# Mutating a minibinder against a GatB/YqeY domain protein

The target is a bacterial GatB/YqeY domain-containing protein, and the binder is an 85-residue minibinder. All structures and binding outcomes here come from computer prediction, not from experiment.

Target sequence: MIFDDLKKANIEAMKAHDQNARGVYSVLINKCMLKSVELKTQNASLTDGDTLVLINKTIKELDEEYETYKKAGREEQASVIAYQKGLLEKYLPKLMSEEEIESEITKLDDKSLKNVMIHFKTNFQGKCDMKLVSQVAKKFN

Starting binder: MDLLEQYARLYRRLAKSGDAAKLPALARRRFRRLRRRHIRDGGEFTAEHREFEDAMLANVRHIVRRAKARRLARRLRRRRRRRRR

A model of the two together, with the target as the first chain:
């Protein structure tokens, strides 16, 4: 389970004296434990899907902090945030590359932007960056 | 209500509080109070309870950092308005 992997990673960060890694892993561990309590009242258990939602939410929070520090010229703090984000991204499913997106569009009979966007939203939801899909699709129009 | 549910409710209330600077001390005091009452009332204090408490307390520093970043963001918006006026 991803939650167990996060706990193991936090222990390894502790052994390595990596306070920045421990900082972000403890956030995810906290969020997962809170979710587990909520799910228990519904006779349910934490899943990897639940953990991935929480990871994505935390990454979004880190992106907001990163932009603030960049705008303020606080490069050292921004670098710490980027490091923490990178640690969490390792748990995410791999997104389709530009080449993989191009390959899928090539298979379609109707390569219009509208059809491509619908195709990817319908068949590849959560597996692709829709901004990148749009950029690649424009090559075929 | 079991202790984990009480911890979760307390954490959510603390996370919404407006004074991030005092939050670490407040959180330690409030979680300790719940733990001691639970034990006094005959409840068992398990490894799961300790892990939960430790995770909540460790995350309080993240709350403080996020509050500082939000305050900085507001300050940057005010600076941009002053320069344009």

The site has two helical parts. One presents the target's Val27, Asn30, Met33, Leu34 and Val37 to the binder's first and third helices. The other, including the target's Glu61, Glu65, Thr68 and Tyr69, meets the third helix farther along. Every mutation is in the binder, and each mutant is compared with the parent sequence, the best design up to that point.

## A69L/R84P

Is A69L/R84P favourable or unfavourable for binding?

Result: Favourable in the prediction, so both mutations enter the parent sequence. In the third helix, Ala69 touches the target's Tyr69, while the longer leucine also reaches its Glu65. Position 84, in the tail, makes no lasting contact either way. Fuller packing may help, but the two mutations are not tested separately.

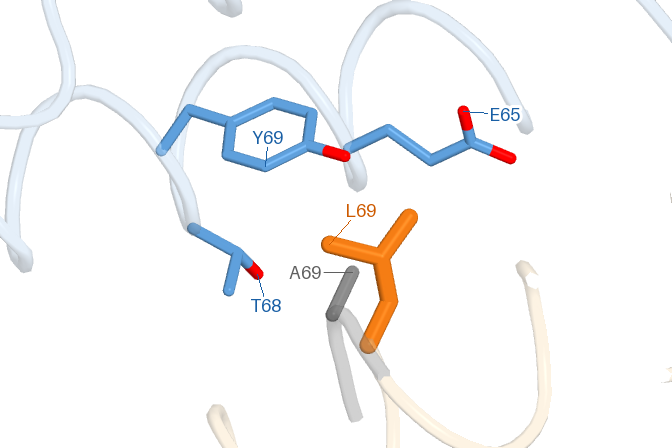
A69L near target Glu65, Thr68 and Tyr69, with the old side chain gray, the new one orange and target residues blue. The close-ups each come from a single predicted structure, whose polar contacts are dashed; the description keeps to bonds found in a majority of the models.

## H62F

Is H62F predicted to improve on the parent sequence?

Result: No, it is a step backward. Both rings lie against the target's Val27, so the contacts offer little explanation. Phenylalanine's lack of a polar group may suit the nearby acidic residues poorly.

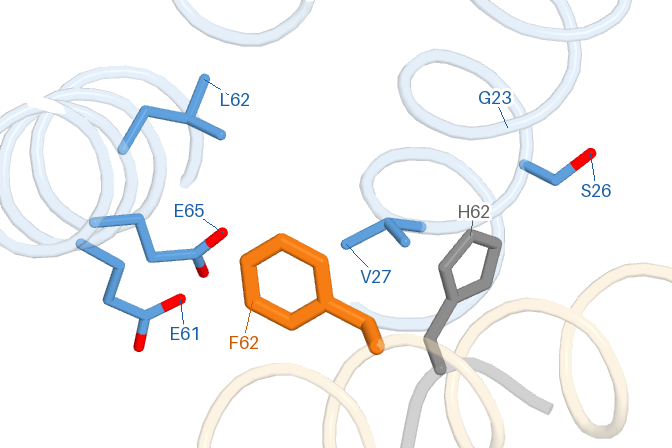
H62F with target residues including Val27, Glu61 and Glu65.

## Y11N

Is binding worse or better with Y11N?

Result: Worse, by the prediction. Tyr11, in the first helix, rests on the target's Leu34 and Asn30 and hydrogen-bonds to the latter. Asparagine keeps only the Leu34 contact, probably being too short to span both.

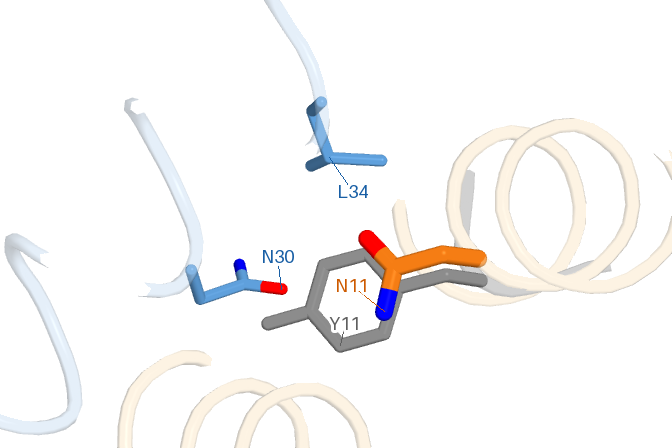
Y11N beside target Asn30 and Leu34.

## A55T

Does A55T hurt binding?

Result: No, it is predicted to help, and it joins the parent sequence. Ala55, in the third helix, touches the target's Met33, and threonine adds Asn30. A little extra bulk seems to fill the space. The binder's Arg12 also gains a hydrogen bond to the target's Leu34 backbone.

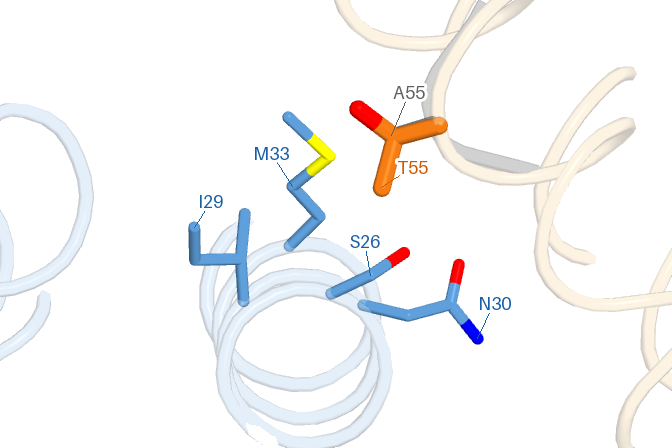
A55T among target Ser26, Ile29, Asn30 and Met33.

## R85Q

Would R85Q be a step backward?

Result: No, predicted binding stands still, and the parent sequence stays. Neither side chain at the binder's last position holds a contact with the target, so its charge seems unimportant.

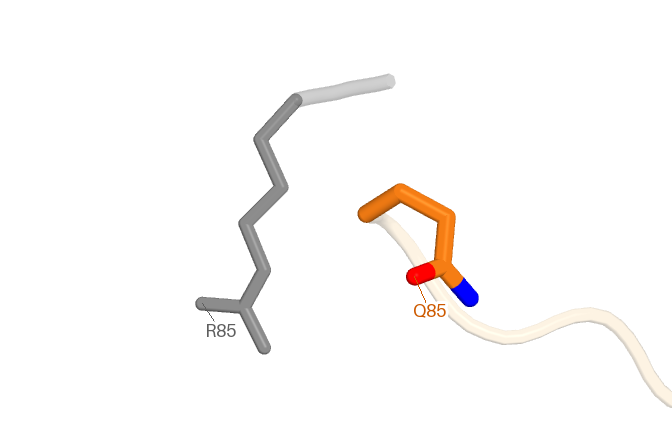
R85Q, with the old binder laid onto the new pose and no target residue near enough to draw.

## T55L

How does T55L alter recognition of the target?

Result: Predicted recognition worsens. Leucine keeps threonine's contacts with the target's Asn30 and Met33 and adds Ser26 and Ile29, but the binder's Glu51 loses the target's Lys7 and Met33. The larger side chain may crowd its neighbour out of place.

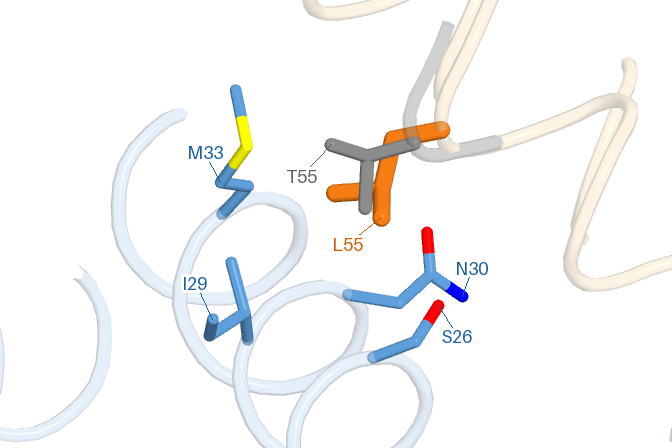
T55L among target Ser26, Ile29, Asn30 and Met33.

## L76I

Does L76I favour or disfavour binding?

Result: Neither; the prediction looks neutral, and Leu76 stays. Late in the third helix, both isomers lean on the target's Lys71 and Ala72, which apparently accept either shape.

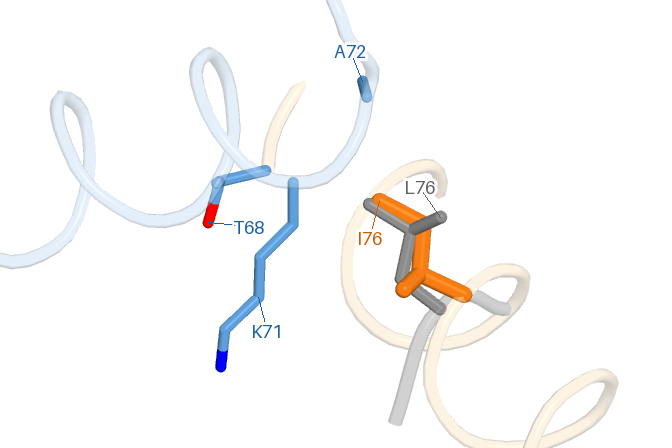
L76I near target Thr68, Lys71 and Ala72.

## E51W

Is the E51W mutant expected to beat the parent sequence?

Result: No, they are roughly equal, so Glu51 remains. This third-helix glutamate forms a salt bridge with the target's Lys7 and touches Met33. Tryptophan instead spreads over the target's Phe3, Lys7, Ile29 and Met33, perhaps offsetting the lost charge pair.

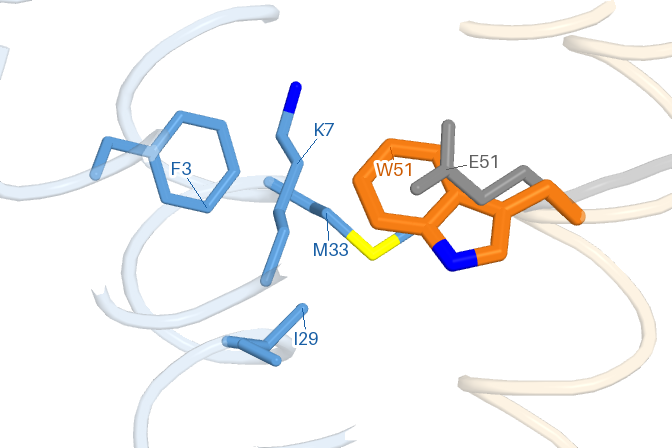
E51W against target Phe3, Lys7, Ile29 and Met33.

## L4M/L72V

Does binding get better or worse with L4M/L72V?

Result: Far worse in the prediction. Position 4, in the first helix, grazes the target's Val37 before and after, and position 72, in the third, still meets its Thr68. These contacts do not explain the drop. Valine is shorter and less suited to helices, but either mutation could be responsible.

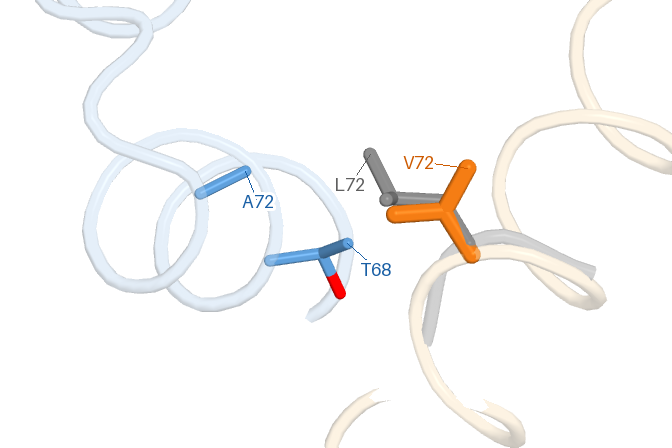
L72V near target Thr68 and Ala72.

## E51L/F52L

Does E51L/F52L harm binding?

Result: Yes, predicted binding suffers badly. Leu51 still touches the target's Lys7 but loses the salt bridge and Met33. Phe52 spans the target's Met33 and Val37, whereas Leu52 reaches only Met33. The binder's Glu5 also leaves the target's Val37 and Thr41, suggesting that this end of the interface loosens.

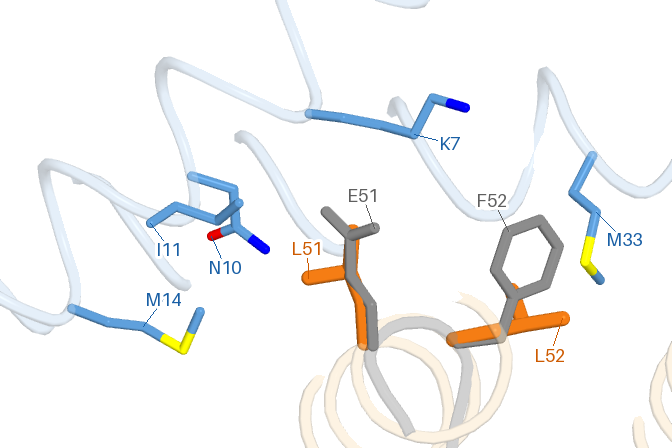
E51L/F52L, with the old binder laid onto the new pose, near target Lys7, Met14 and Met33.

## D2E/F52M

Would D2E/F52M set the binder back?

Result: No, the prediction holds level, and neither mutation is kept. Near the binder's N-terminus, Asp2 only brushes the target's Lys40, while the longer glutamate forms a salt bridge with it. Met52 preserves phenylalanine's contacts with the target's Met33 and Val37, so reach may matter more than aromaticity.

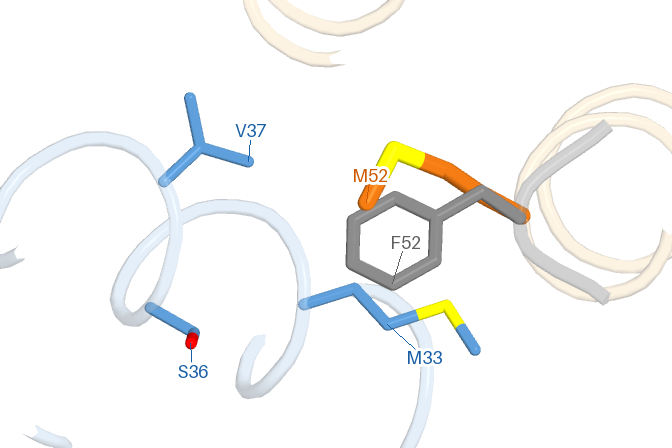
F52M beside target Met33, Ser36 and Val37.

## E5R

What does E5R do to recognition?

Result: Predicted recognition is unchanged, and Glu5 stays. Both side chains lie along the target's Val37 and Thr41. Neither partner is charged, which may be why reversing the charge matters little.

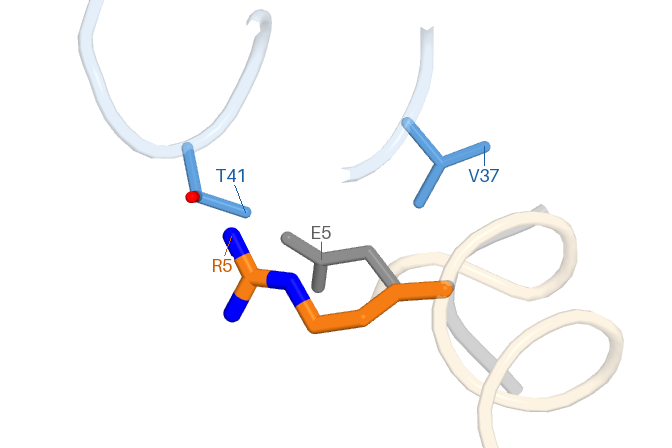
E5R beside target Val37 and Thr41.

## L69N/L72V

Is L69N/L72V good or bad for binding?

Result: It is predicted to be unfavourable. Leu69 covers the target's Glu65 and Tyr69, while polar asparagine keeps Glu65 and trades the aromatic ring for Thr68. Val72 retains leucine's contact with the target's Thr68. Both mutants carrying L72V fare poorly, which casts suspicion on it without isolating it.

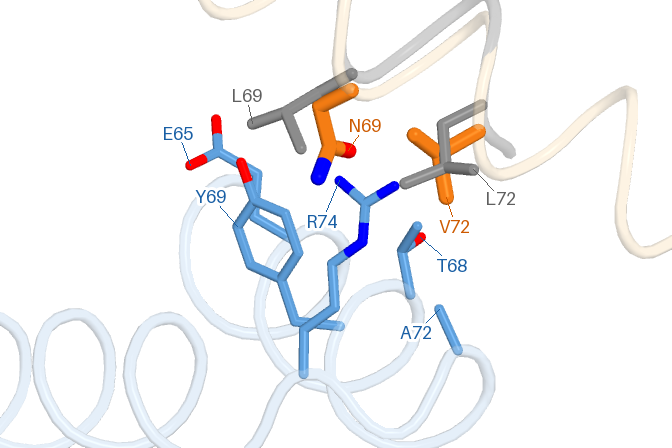
L69N/L72V near target Glu65, Thr68, Tyr69 and Ala72.

## E51L/A73N

Is E51L/A73N predicted to be an improvement?

Result: No, it is about equal and is not kept. Leu51 replaces the salt bridge with packing against the target's Lys7, Ile29 and Met33. In the third helix, Ala73 skims the target's Thr68, while asparagine hydrogen-bonds to its Lys71. Tolerance of E51L here hints that F52L drives the earlier loss, though Asn73 could be compensating.

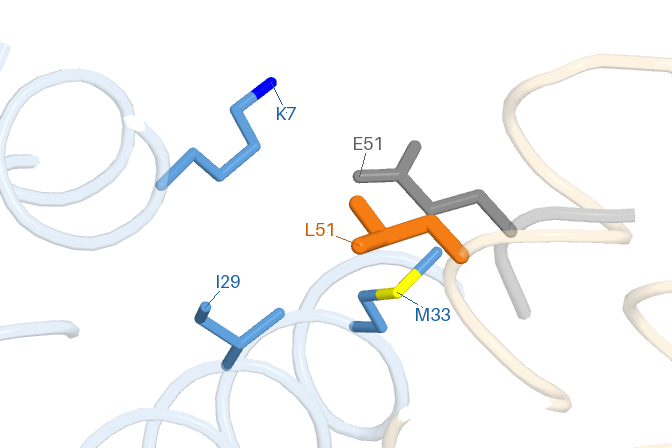
E51L near target Lys7, Ile29 and Met33.

## D2E

Is binding better or worse with D2E alone?

Result: Neither; predicted binding is unchanged, and Asp2 remains. Glutamate again turns a glancing contact with the target's Lys40 into a salt bridge. A charge pair on a loose end may gain little over contact with water.

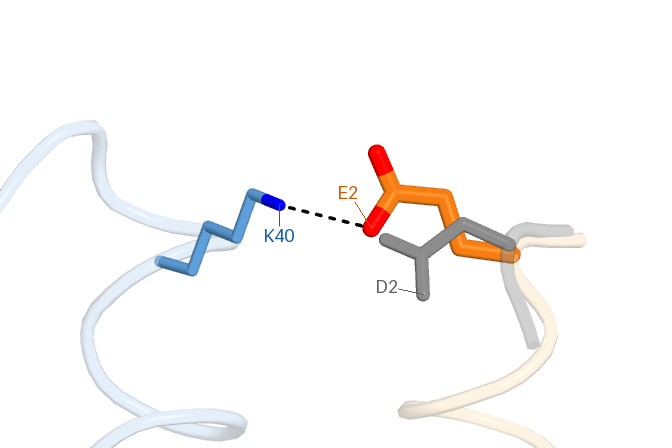
D2E beside target Lys40.

## R65G/L69A

Does R65G/L69A hurt binding?

Result: Yes, the predicted loss is large. Glycine removes Arg65's salt bridge with the target's Glu65, and Ala69 only grazes the Glu65 and Tyr69 that leucine covers. Glycine may also destabilise the third helix. The share of each mutation is unknown.

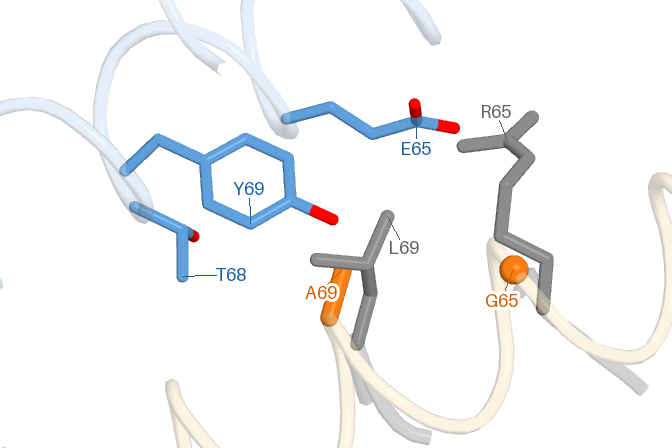
R65G/L69A near target Glu65, Thr68 and Tyr69.

## N59L

Would N59L be a step backward?

Result: No, it is a predicted step forward and enters the parent sequence. Asn59, midway along the third helix, touches the target's Asn30 and hydrogen-bonds to Ser26. Leucine gives up that bonding and nestles against the target's Asn30, Lys31 and Leu34, where nonpolar packing seems worth more. The first helix adjusts too: the binder's Arg12 gains a salt bridge with the target's Glu38, while Tyr11 loses its hydrogen bond to the target's Asn30.

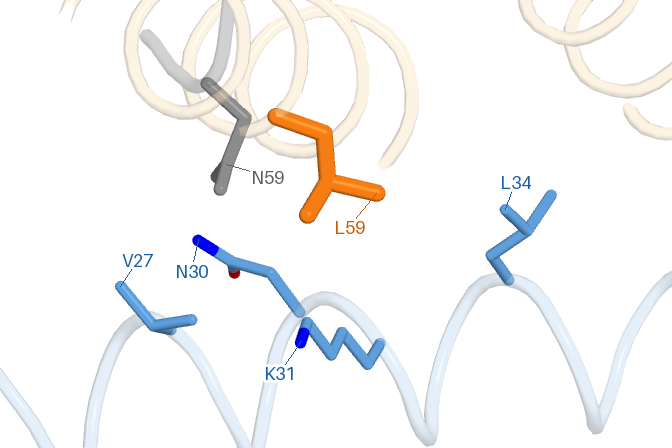
N59L, with the old binder laid onto the new pose, near target Val27, Asn30, Lys31 and Leu34.

## A8P

How does A8P affect recognition?

Result: Predicted recognition worsens sharply. Ala8 just brushes the target's Leu34, Val37 and Glu38, and proline presses against all three. However, the binder's Arg12 and Met56 lose the target's Leu34, and Thr55 loses its Met33. Proline cannot donate a backbone hydrogen bond and probably distorts the first helix.

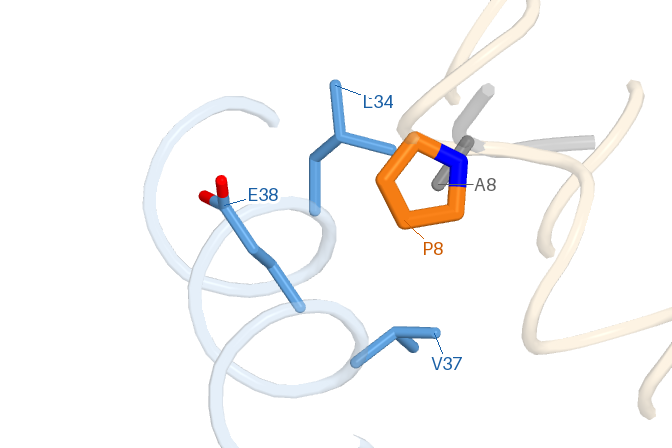
A8P facing target Leu34, Val37 and Glu38.

## H62Y

Is H62Y favourable or unfavourable?

Result: Neither; it looks neutral in the prediction, and His62 stays. Histidine now touches the target's Val27 and hydrogen-bonds to Glu61. Tyrosine does both and also packs against Glu61, although the binder's Arg66 loses its salt bridge there. Compared with H62F, made in an earlier parent sequence, this suggests that the ring needs a polar group.

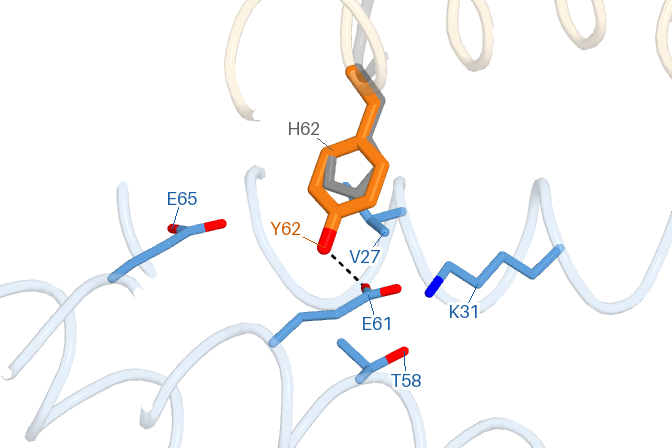
H62Y with target residues including Val27, Lys31 and Glu61.

## The best design

The best design carries A55T/N59L/A69L/R84P. It is predicted to bind far better than the starting binder, with a confidently modelled interface.

Final binder: MDLLEQYARLYRRLAKSGDAAKLPALARRRFRRLRRRHIRDGGEFTAEHREFEDTMLALVRHIVRRAKLRRLARRLRRRRRRRPR

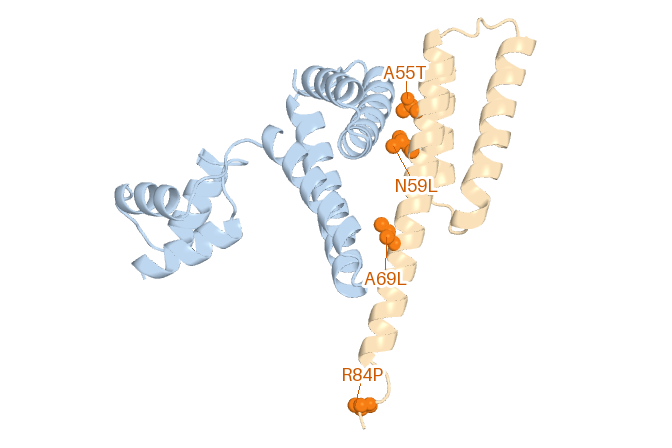
The whole final complex, with the target pale blue, the binder pale orange and side chains that differ from the start as orange spheres.

## What this target wants

Around the target's Asn30, Met33, Leu34 and Val37, the predictions favour well-fitted packing. In the binder, that means leucine at 59, the modest bulk of threonine at 55, tyrosine at 11, and phenylalanine or methionine at 52, with Met56 alongside and Arg12 pairing with the target's Glu38.

At the target's acidic Glu61, Glu64 and Glu65, the best model places the binder's Arg65 and Arg66, and the predictions favour a hydrogen-bonding ring at 62. The binder's leucines at 69, 72 and 76 cover the target's Thr68, Tyr69, Lys71 and Ala72, with isoleucine also accepted at 76. Binder positions 2, 5, 51 and 85 look tolerant of the changes tried.

The predictions disfavour proline at 8, asparagine at 11, leucine at 55 and phenylalanine at 62. Leucine at 52, glycine at 65, alanine or asparagine at 69 and valine at 72 are also suspect, though these mutations are tested only in pairs. Extra contacts alone do not secure better predicted binding, especially when they displace those of neighbouring residues.